Biochemist: The target is a Sphingomonadaceae protein containing an RNA polymerase sigma factor 70 region 4 type 2 domain.

Its sequence: MTGIDEDPDRIRAAVAALPEPMRSVFRLHSADGLDYPTIGNRLGISVCEVERQLAAAIVEIGRTLSNAPDG

The starting nanobody: EVQVVESGGGLVQPGGSLRLSCAASGFPPNTHILGMGWYRQAPGNQHERVAIIYNGGDTKYPDSVKGRFTISRDNAKNTGYLQMNSLKSEDTAVYYCATLTIGLGFTTSSYWGQGTQVTVSS

A model of the two together, with the target as the first chain:
Amino acid sequence: MTGIDEDPDRIRAAVAALPEPMRSVFRLHSADGLDYPTIGNRLGISVCEVERQLAAAIVEIGRTLSNAPDG
Amino acid sequence: EVQVVESGGGLVQPGGSLRLSCAASGFPPNTHILGMGWYRQAPGNQHERVAIIYNGGDTKYPDSVKGRFTISRDNAKNTGYLQMNSLKSEDTAVYYCATLTIGLGFTTSSYWGQGTQVTVSS
Repeated sequence: MTGIDEDPDRIRAAVAALPEPMRSVFRLHSADGLDYPTIGNRLGISVCEVERQLAAAIVEIGRTLSNAPDG
Repeated sequence: EVQVVESGGGLVQPGGSLRLSCAASGFPPNTHILGMGWYRQAPGNQHERVAIIYNGGDTKYPDSVKGRFTISRDNAKNTGYLQMNSLKSEDTAVYYCATLTIGLGFTTSSYWGQGTQVTVSS
């Protein structure tokens, strides 16, 4: 059966392929559940930049998934 | 509560067009949509993916619909669309919208609608 499925290995690979600081922002937000101000303080960047990096991370994950074999 | 709701199905003659819509809402906090797809199932068959769009905008289609179906998405509204042109009788099926999300702890989930019937008949 093909489709949008929950393949944790493909998702983890897509996250691992993110350049910094996107990867750190995404992990702190999605894995650790931190809010934007806390992420910003930890990484030394503004809340505006945290928002920008998170949005960019989601786009890049999509691009990585789109390049993967059908599954 | 997550809701995925399809609309726009109906009866159409061969060669006709339909536009399906998919509205998704109620996702948990820290949840992001990674992709949205359209699937169809005719009686006695397995689900077939007919379109997928990833958050970056990339799309994929099987040869059976390529050039006739177009998936699109309005990122601001968590809404997806499937434009179906040059419809054939073999396109008759229940069409489902499905979303792939990633949430807290890198937990991924697929959320499926209840389906909308598309019937192509003269």

Structural biologist: Every structure and change in binding here is a prediction, not a measurement.

Biochemist: Numbering sequentially along each chain, explain what the binder edits L104->P, F106->L and T108->E do.

Structural biologist: They leave predicted binding about unchanged. The smaller leucine at 106 keeps target F26 and A31 but loses V15, R27 and S30, with no evident net cost. Position 104 still only grazes the target, and glutamate retains target I11. The start remains the incumbent, our best so far.

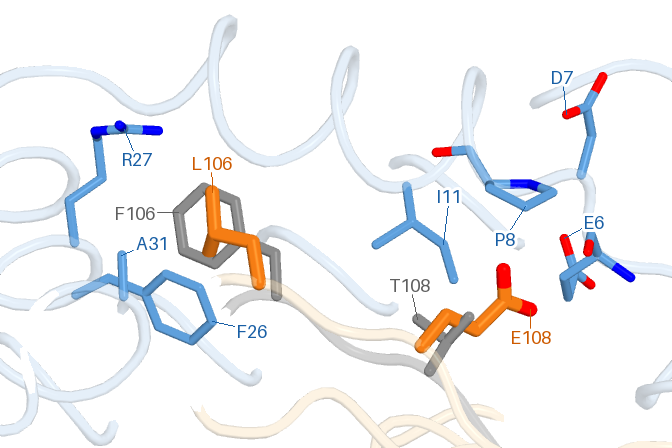
F106->L and T108->E, with old side chains gray, new ones orange, and target residues including I11, F26 and A31 blue. Throughout, dashed lines are the polar contacts of just the one model drawn; a bond that most other predictions lack is treated as absent in the text.

Biochemist: Do N30->H and F106->Y weaken binding?

Structural biologist: No, they are predicted to strengthen it, and both carry forward. Histidine adds hydrogen bonds to target H29 and reaches G33, while tyrosine keeps most of phenylalanine's packing. Neither edit can be credited alone.

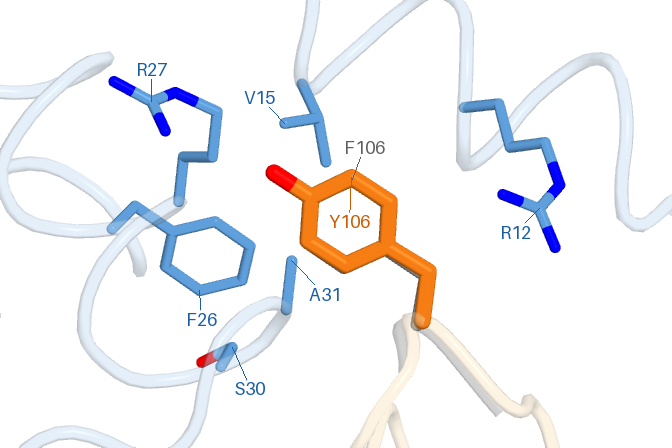
F106->Y beside target V15, F26, S30 and A31.

Biochemist: Tag the G37->N, Y54->N, G103->K variant: better, worse or tie?

Structural biologist: Worse, as modelled. Binder Y54 lies against target G62, L65 and S66 and hydrogen-bonds to E6; the shorter asparagine merely brushes that helix. The other two edits offer no firm contact in return.

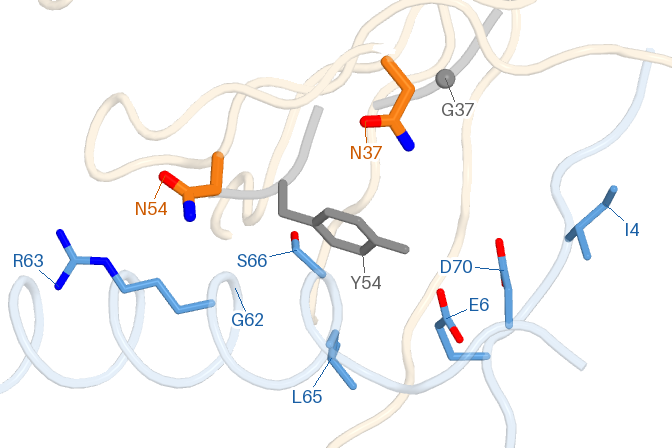
Y54->N and G37->N with target I4, G62, L65 and S66.

Biochemist: Label G37->R, Y54->P and Y106->F together as gain, loss or neutral.

Structural biologist: A predicted loss, with a shifted pose. Arginine reaches target I4 and phenylalanine adds I11 and R27, but proline keeps only S66. Binder Y39 also loses target I4, perhaps crowded out by the arginine.

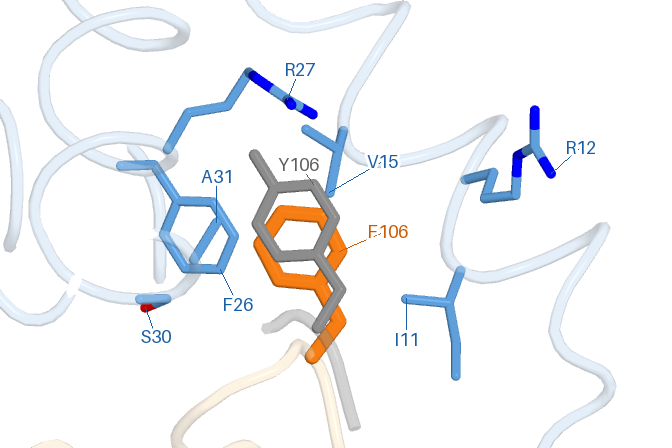
Y106->F among target I11, V15, F26 and R27.

Biochemist: Are H30->S, Y54->N and I102->Y deleterious?

Structural biologist: Yes, severely, in the prediction. The old residues touch target H29, F26 and the helix around L65. No reliable pose emerges for the variant, so contacts cannot explain the drop.

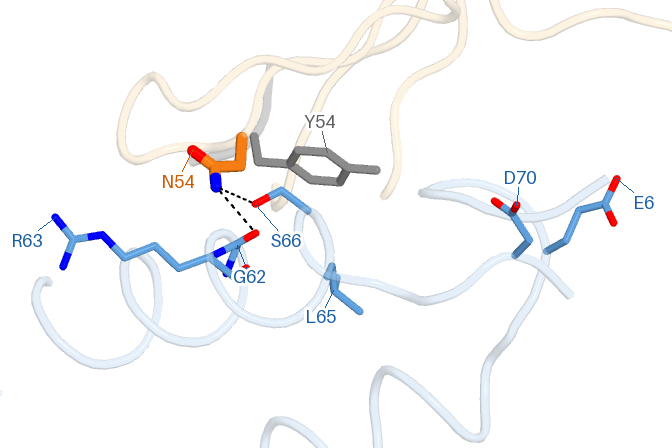
Y54->N near target E6, G62, L65 and S66.

Biochemist: Would Y54->H and L104->H tighten or loosen the grip?

Structural biologist: They are expected to loosen it. Both histidines hydrogen-bond to the target backbone, but position 54 gives up target L65 and S66, and binder L34 loses L65 too. The polar gains may not repay the lost packing.

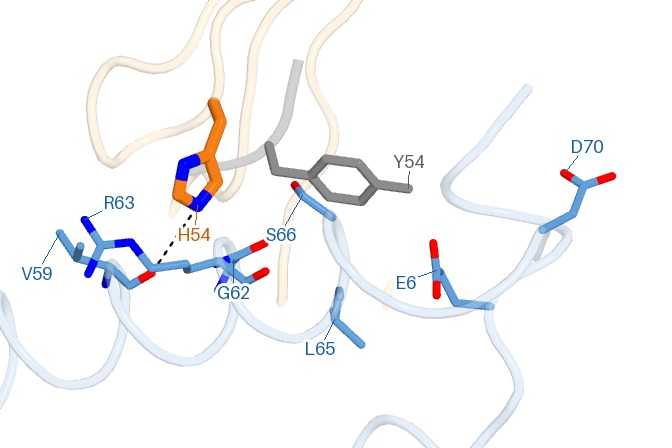
Y54->H beside target G62, R63, L65 and S66.

Biochemist: Explain what N55->V does to binding.

Structural biologist: It enhances predicted binding and joins the incumbent. Both side chains rest on target I58, but valine probably suits that hydrocarbon better than an amide, which is costly to pull out of water. Binder L104 also settles against target S30.

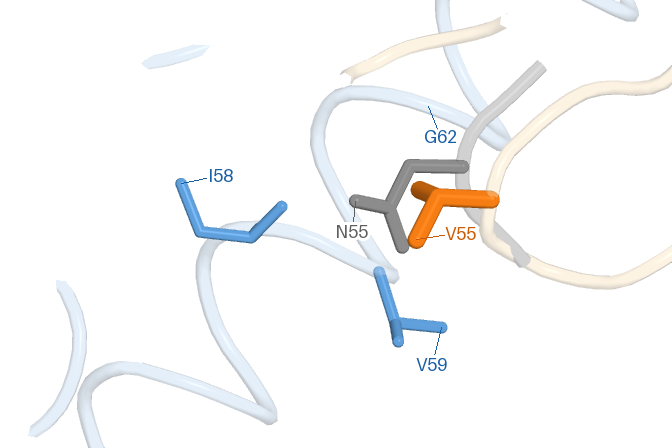
N55->V beside target I58, V59 and G62.

Biochemist: Do K60->Q and L104->T weaken binding?

Structural biologist: Yes, the computed loss is large. Lysine hydrogen-bonds to the backbone of target S66 and A68, at a helix end; neutral glutamine keeps only the S66 bond. Threonine also draws back from target S30.

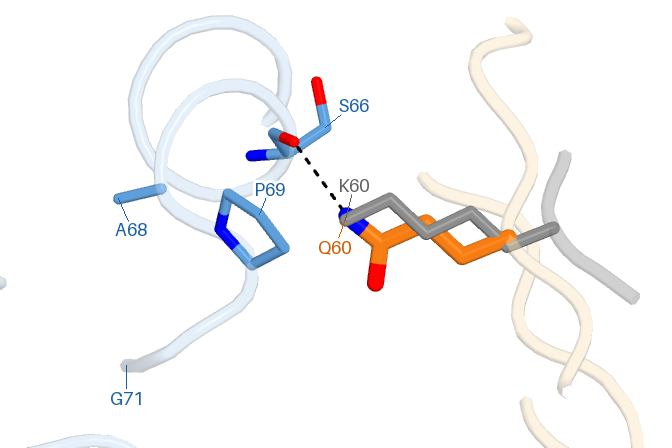
K60->Q near target S66 and A68.

Biochemist: Better, worse or tie for G35->A with T107->P?

Structural biologist: A predicted tie, so the incumbent stays. Neither original residue holds a steady contact; alanine just skims target I4, and proline adds nothing at the interface.

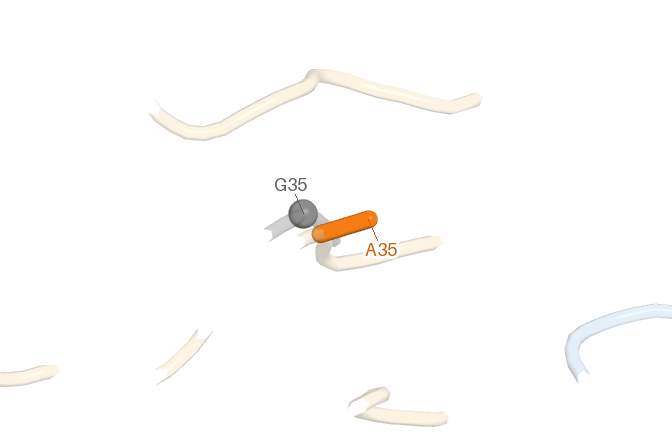
G35->A, with no target residue close enough to draw.

Biochemist: Gain, loss or neutral for H30->N with H32->F?

Structural biologist: A modelled loss. Asparagine hydrogen-bonds to target H29 but loses G33. Phenylalanine keeps target I58 but loses L54, and its ring cannot supply the hydrogen bond that binder H32 makes to target H29.

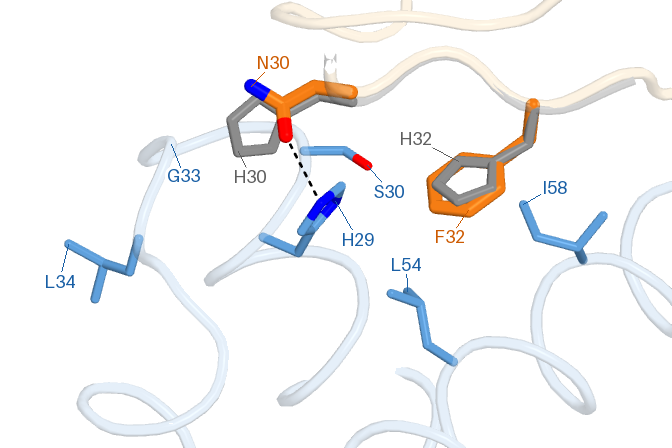
H32->F and H30->N with target H29, G33, L54 and I58.

Biochemist: Are the binder edits L34->I, I52->L and A98->D deleterious?

Structural biologist: Yes, by prediction. Binder L34 nestles against target I61 and L65, and isoleucine, branching nearer the backbone, loses that fit. Position 52 keeps target I4. Aspartate bonds to that residue's backbone, but binder Y39 loses its packing there.

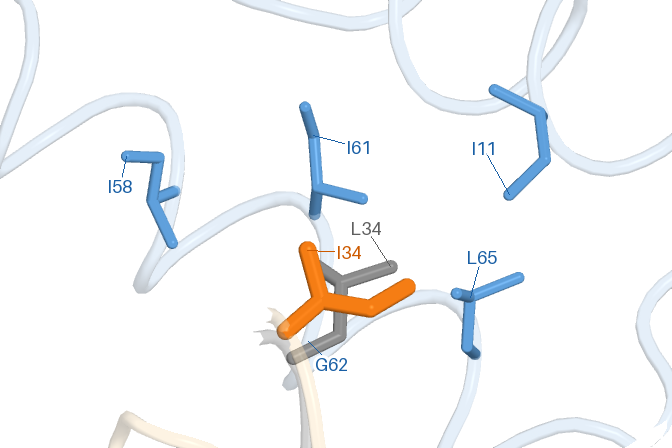
Binder L34->I among target I11, I58, I61 and L65.

Biochemist: Would H32->V and S110->F tighten or loosen the grip?

Structural biologist: Loosen it, as modelled. Valine retains target I58 but loses L54 and the H29 hydrogen bond. Phenylalanine trades serine's bonds to target I4 and D5 for packing against I4. Both remove polar pairings, a plausible cost.

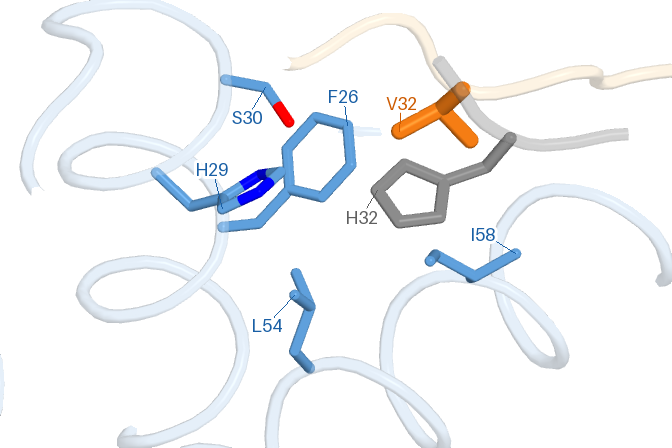
H32->V beside target H29, L54 and I58.

Biochemist: Explain what L104->T does alone.

Structural biologist: It impairs predicted binding. Shorter, more polar threonine hardly reaches target S30, which leucine covers. The drop is smaller than in the round with K60->Q, suggesting that losing lysine carries its own cost.

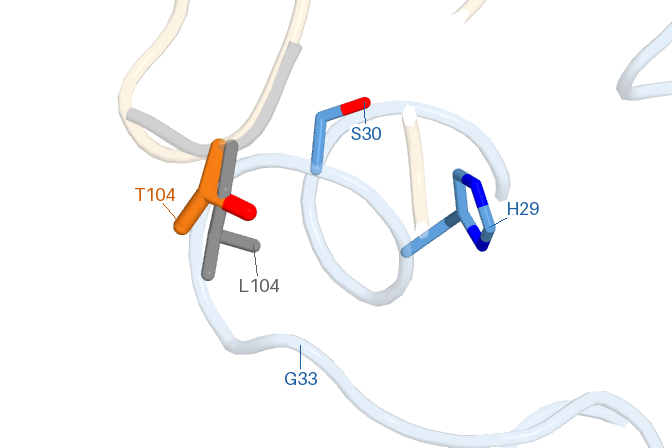
L104->T near target H29, S30 and G33.

Biochemist: Do H30->F, G35->A and G56->T weaken binding?

Structural biologist: No, computed binding strengthens, and all three enter the incumbent. Phenylalanine keeps target H29 and G33, while alanine has no steady contact. Threonine meets target V59, G62 and R63, where glycine offers almost nothing. That added surface may help, though this round does not isolate it.

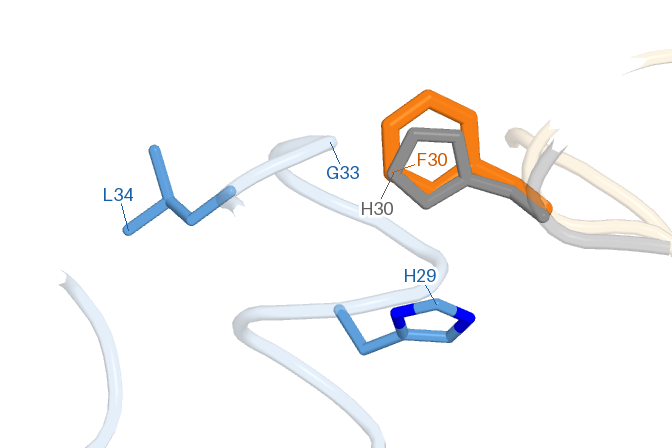
H30->F beside target H29, G33 and L34.

Biochemist: Tag G103->Y: better, worse or tie?

Structural biologist: Far worse, in the prediction. Glycine only grazes target S30 and tyrosine finds no stable partner, so direct contacts explain little. The binder loop may need glycine's small size or backbone freedom.

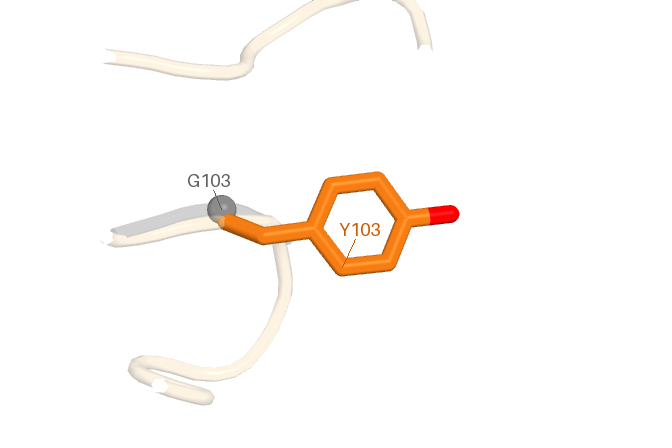
G103->Y, with no target residue near enough to show.

Biochemist: Label binder L34->F with Y106->V: gain, loss or neutral?

Structural biologist: A large predicted loss. Phenylalanine keeps target L65 but loses I61, and valine falls short of target V15. Both replacements are hydrophobic, so shape and reach seem to matter too.

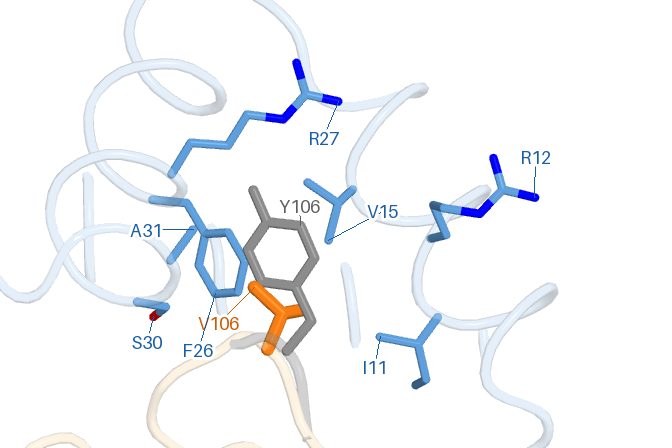
Y106->V among target V15, F26, S30 and A31.

Biochemist: Are F30->Y, T99->R and Y106->G deleterious?

Structural biologist: Yes, strongly, as computed. Tyrosine at 30 adds a hydrogen bond to target G33, and arginine finds no lasting contact. Glycine abandons the packing against target V15, F26, S30 and A31, plausibly the main cost.

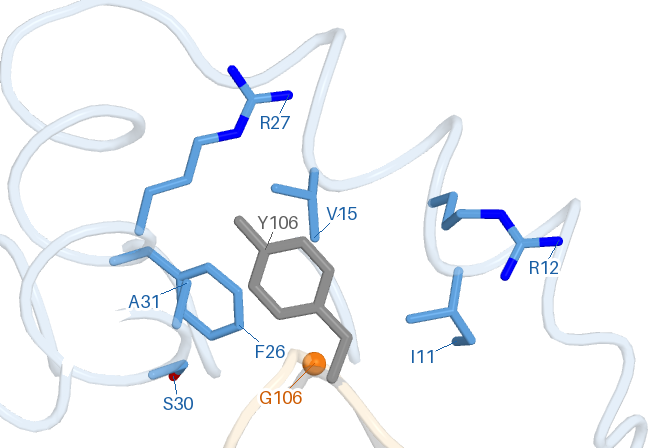
Y106->G with target V15, F26, S30 and A31.

Biochemist: Would F30->Q and T108->Y tighten or loosen the grip?

Structural biologist: The modelled grip loosens. Glutamine swaps packing against target G33 for a hydrogen bond, while tyrosine keeps target I11 and spreads over D5 through P8. Covering that acidic stretch may bring little benefit, but the contacts leave the cause unclear.

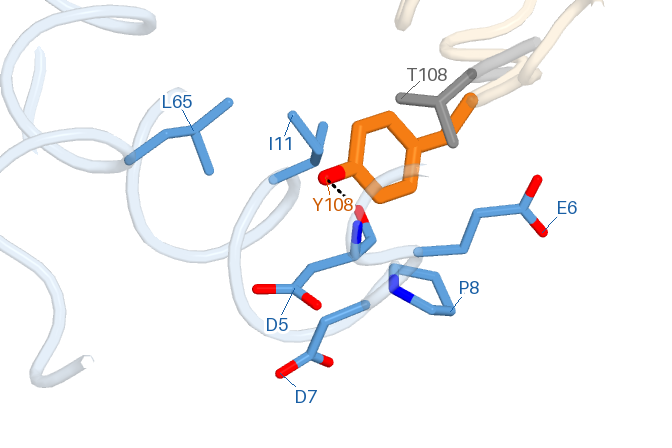
T108->Y beside target D5, E6, D7, P8 and I11.

Biochemist: Explain what T56->V does to binding.

Structural biologist: It impairs predicted binding. Valine keeps target V59 and R63 but loses G62, and binder V55 slips off target V59. The two side chains are similar in shape, so threonine's hydroxyl probably suits this spot better than a methyl.

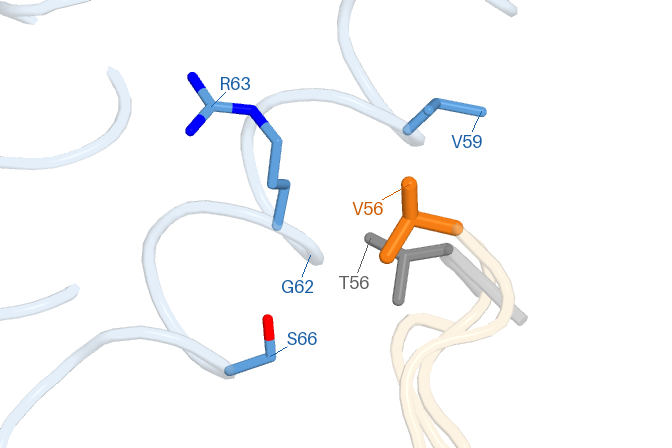
T56->V beside target V59, G62 and R63.

Biochemist: Which design ranks best overall?

Structural biologist: The incumbent carrying N30->F, G35->A, N55->V, G56->T and F106->Y, predicted to bind far better than the start, with a confidently modelled interface.

Its sequence: EVQVVESGGGLVQPGGSLRLSCAASGFPPFTHILAMGWYRQAPGNQHERVAIIYVTGDTKYPDSVKGRFTISRDNAKNTGYLQMNSLKSEDTAVYYCATLTIGLGYTTSSYWGQGTQVTVSS

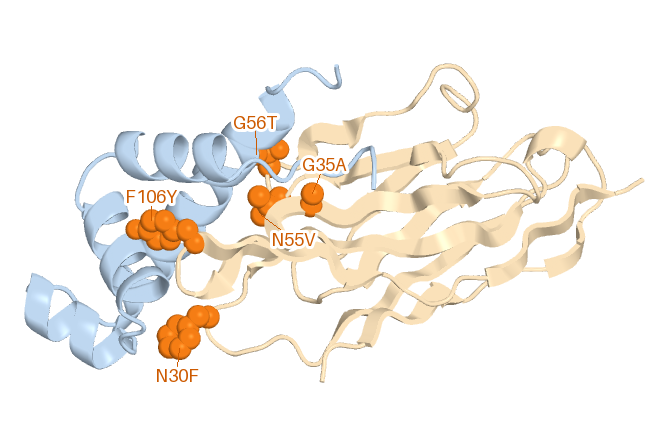
The whole final complex, target pale blue and binder pale orange, with side chains that differ from the start as orange spheres.

Biochemist: What does this target want from a binder?

Structural biologist: The predictions favor close packing along the target helix from I58 to S66, supplied by binder L34, Y54, V55 and T56. Single edits support nonpolar valine at 55 and hydroxyl-bearing threonine at 56. Around target F26 to G33, they favor a ring at binder position 30, histidine at 32, leucine over threonine at 104, and a bulky residue at 106, although one combination tolerates proline at 104 with leucine at 106.

They also favor keeping the polar anchors: binder K60 bonded to the backbone of target S66 and A68, and binder Y39 against the target's N-terminal loop. They argue against replacing binder G103 with something large, shrinking 106 to valine or glycine, reshaping 34 or replacing Y54, though the last three lessons rest on combined edits.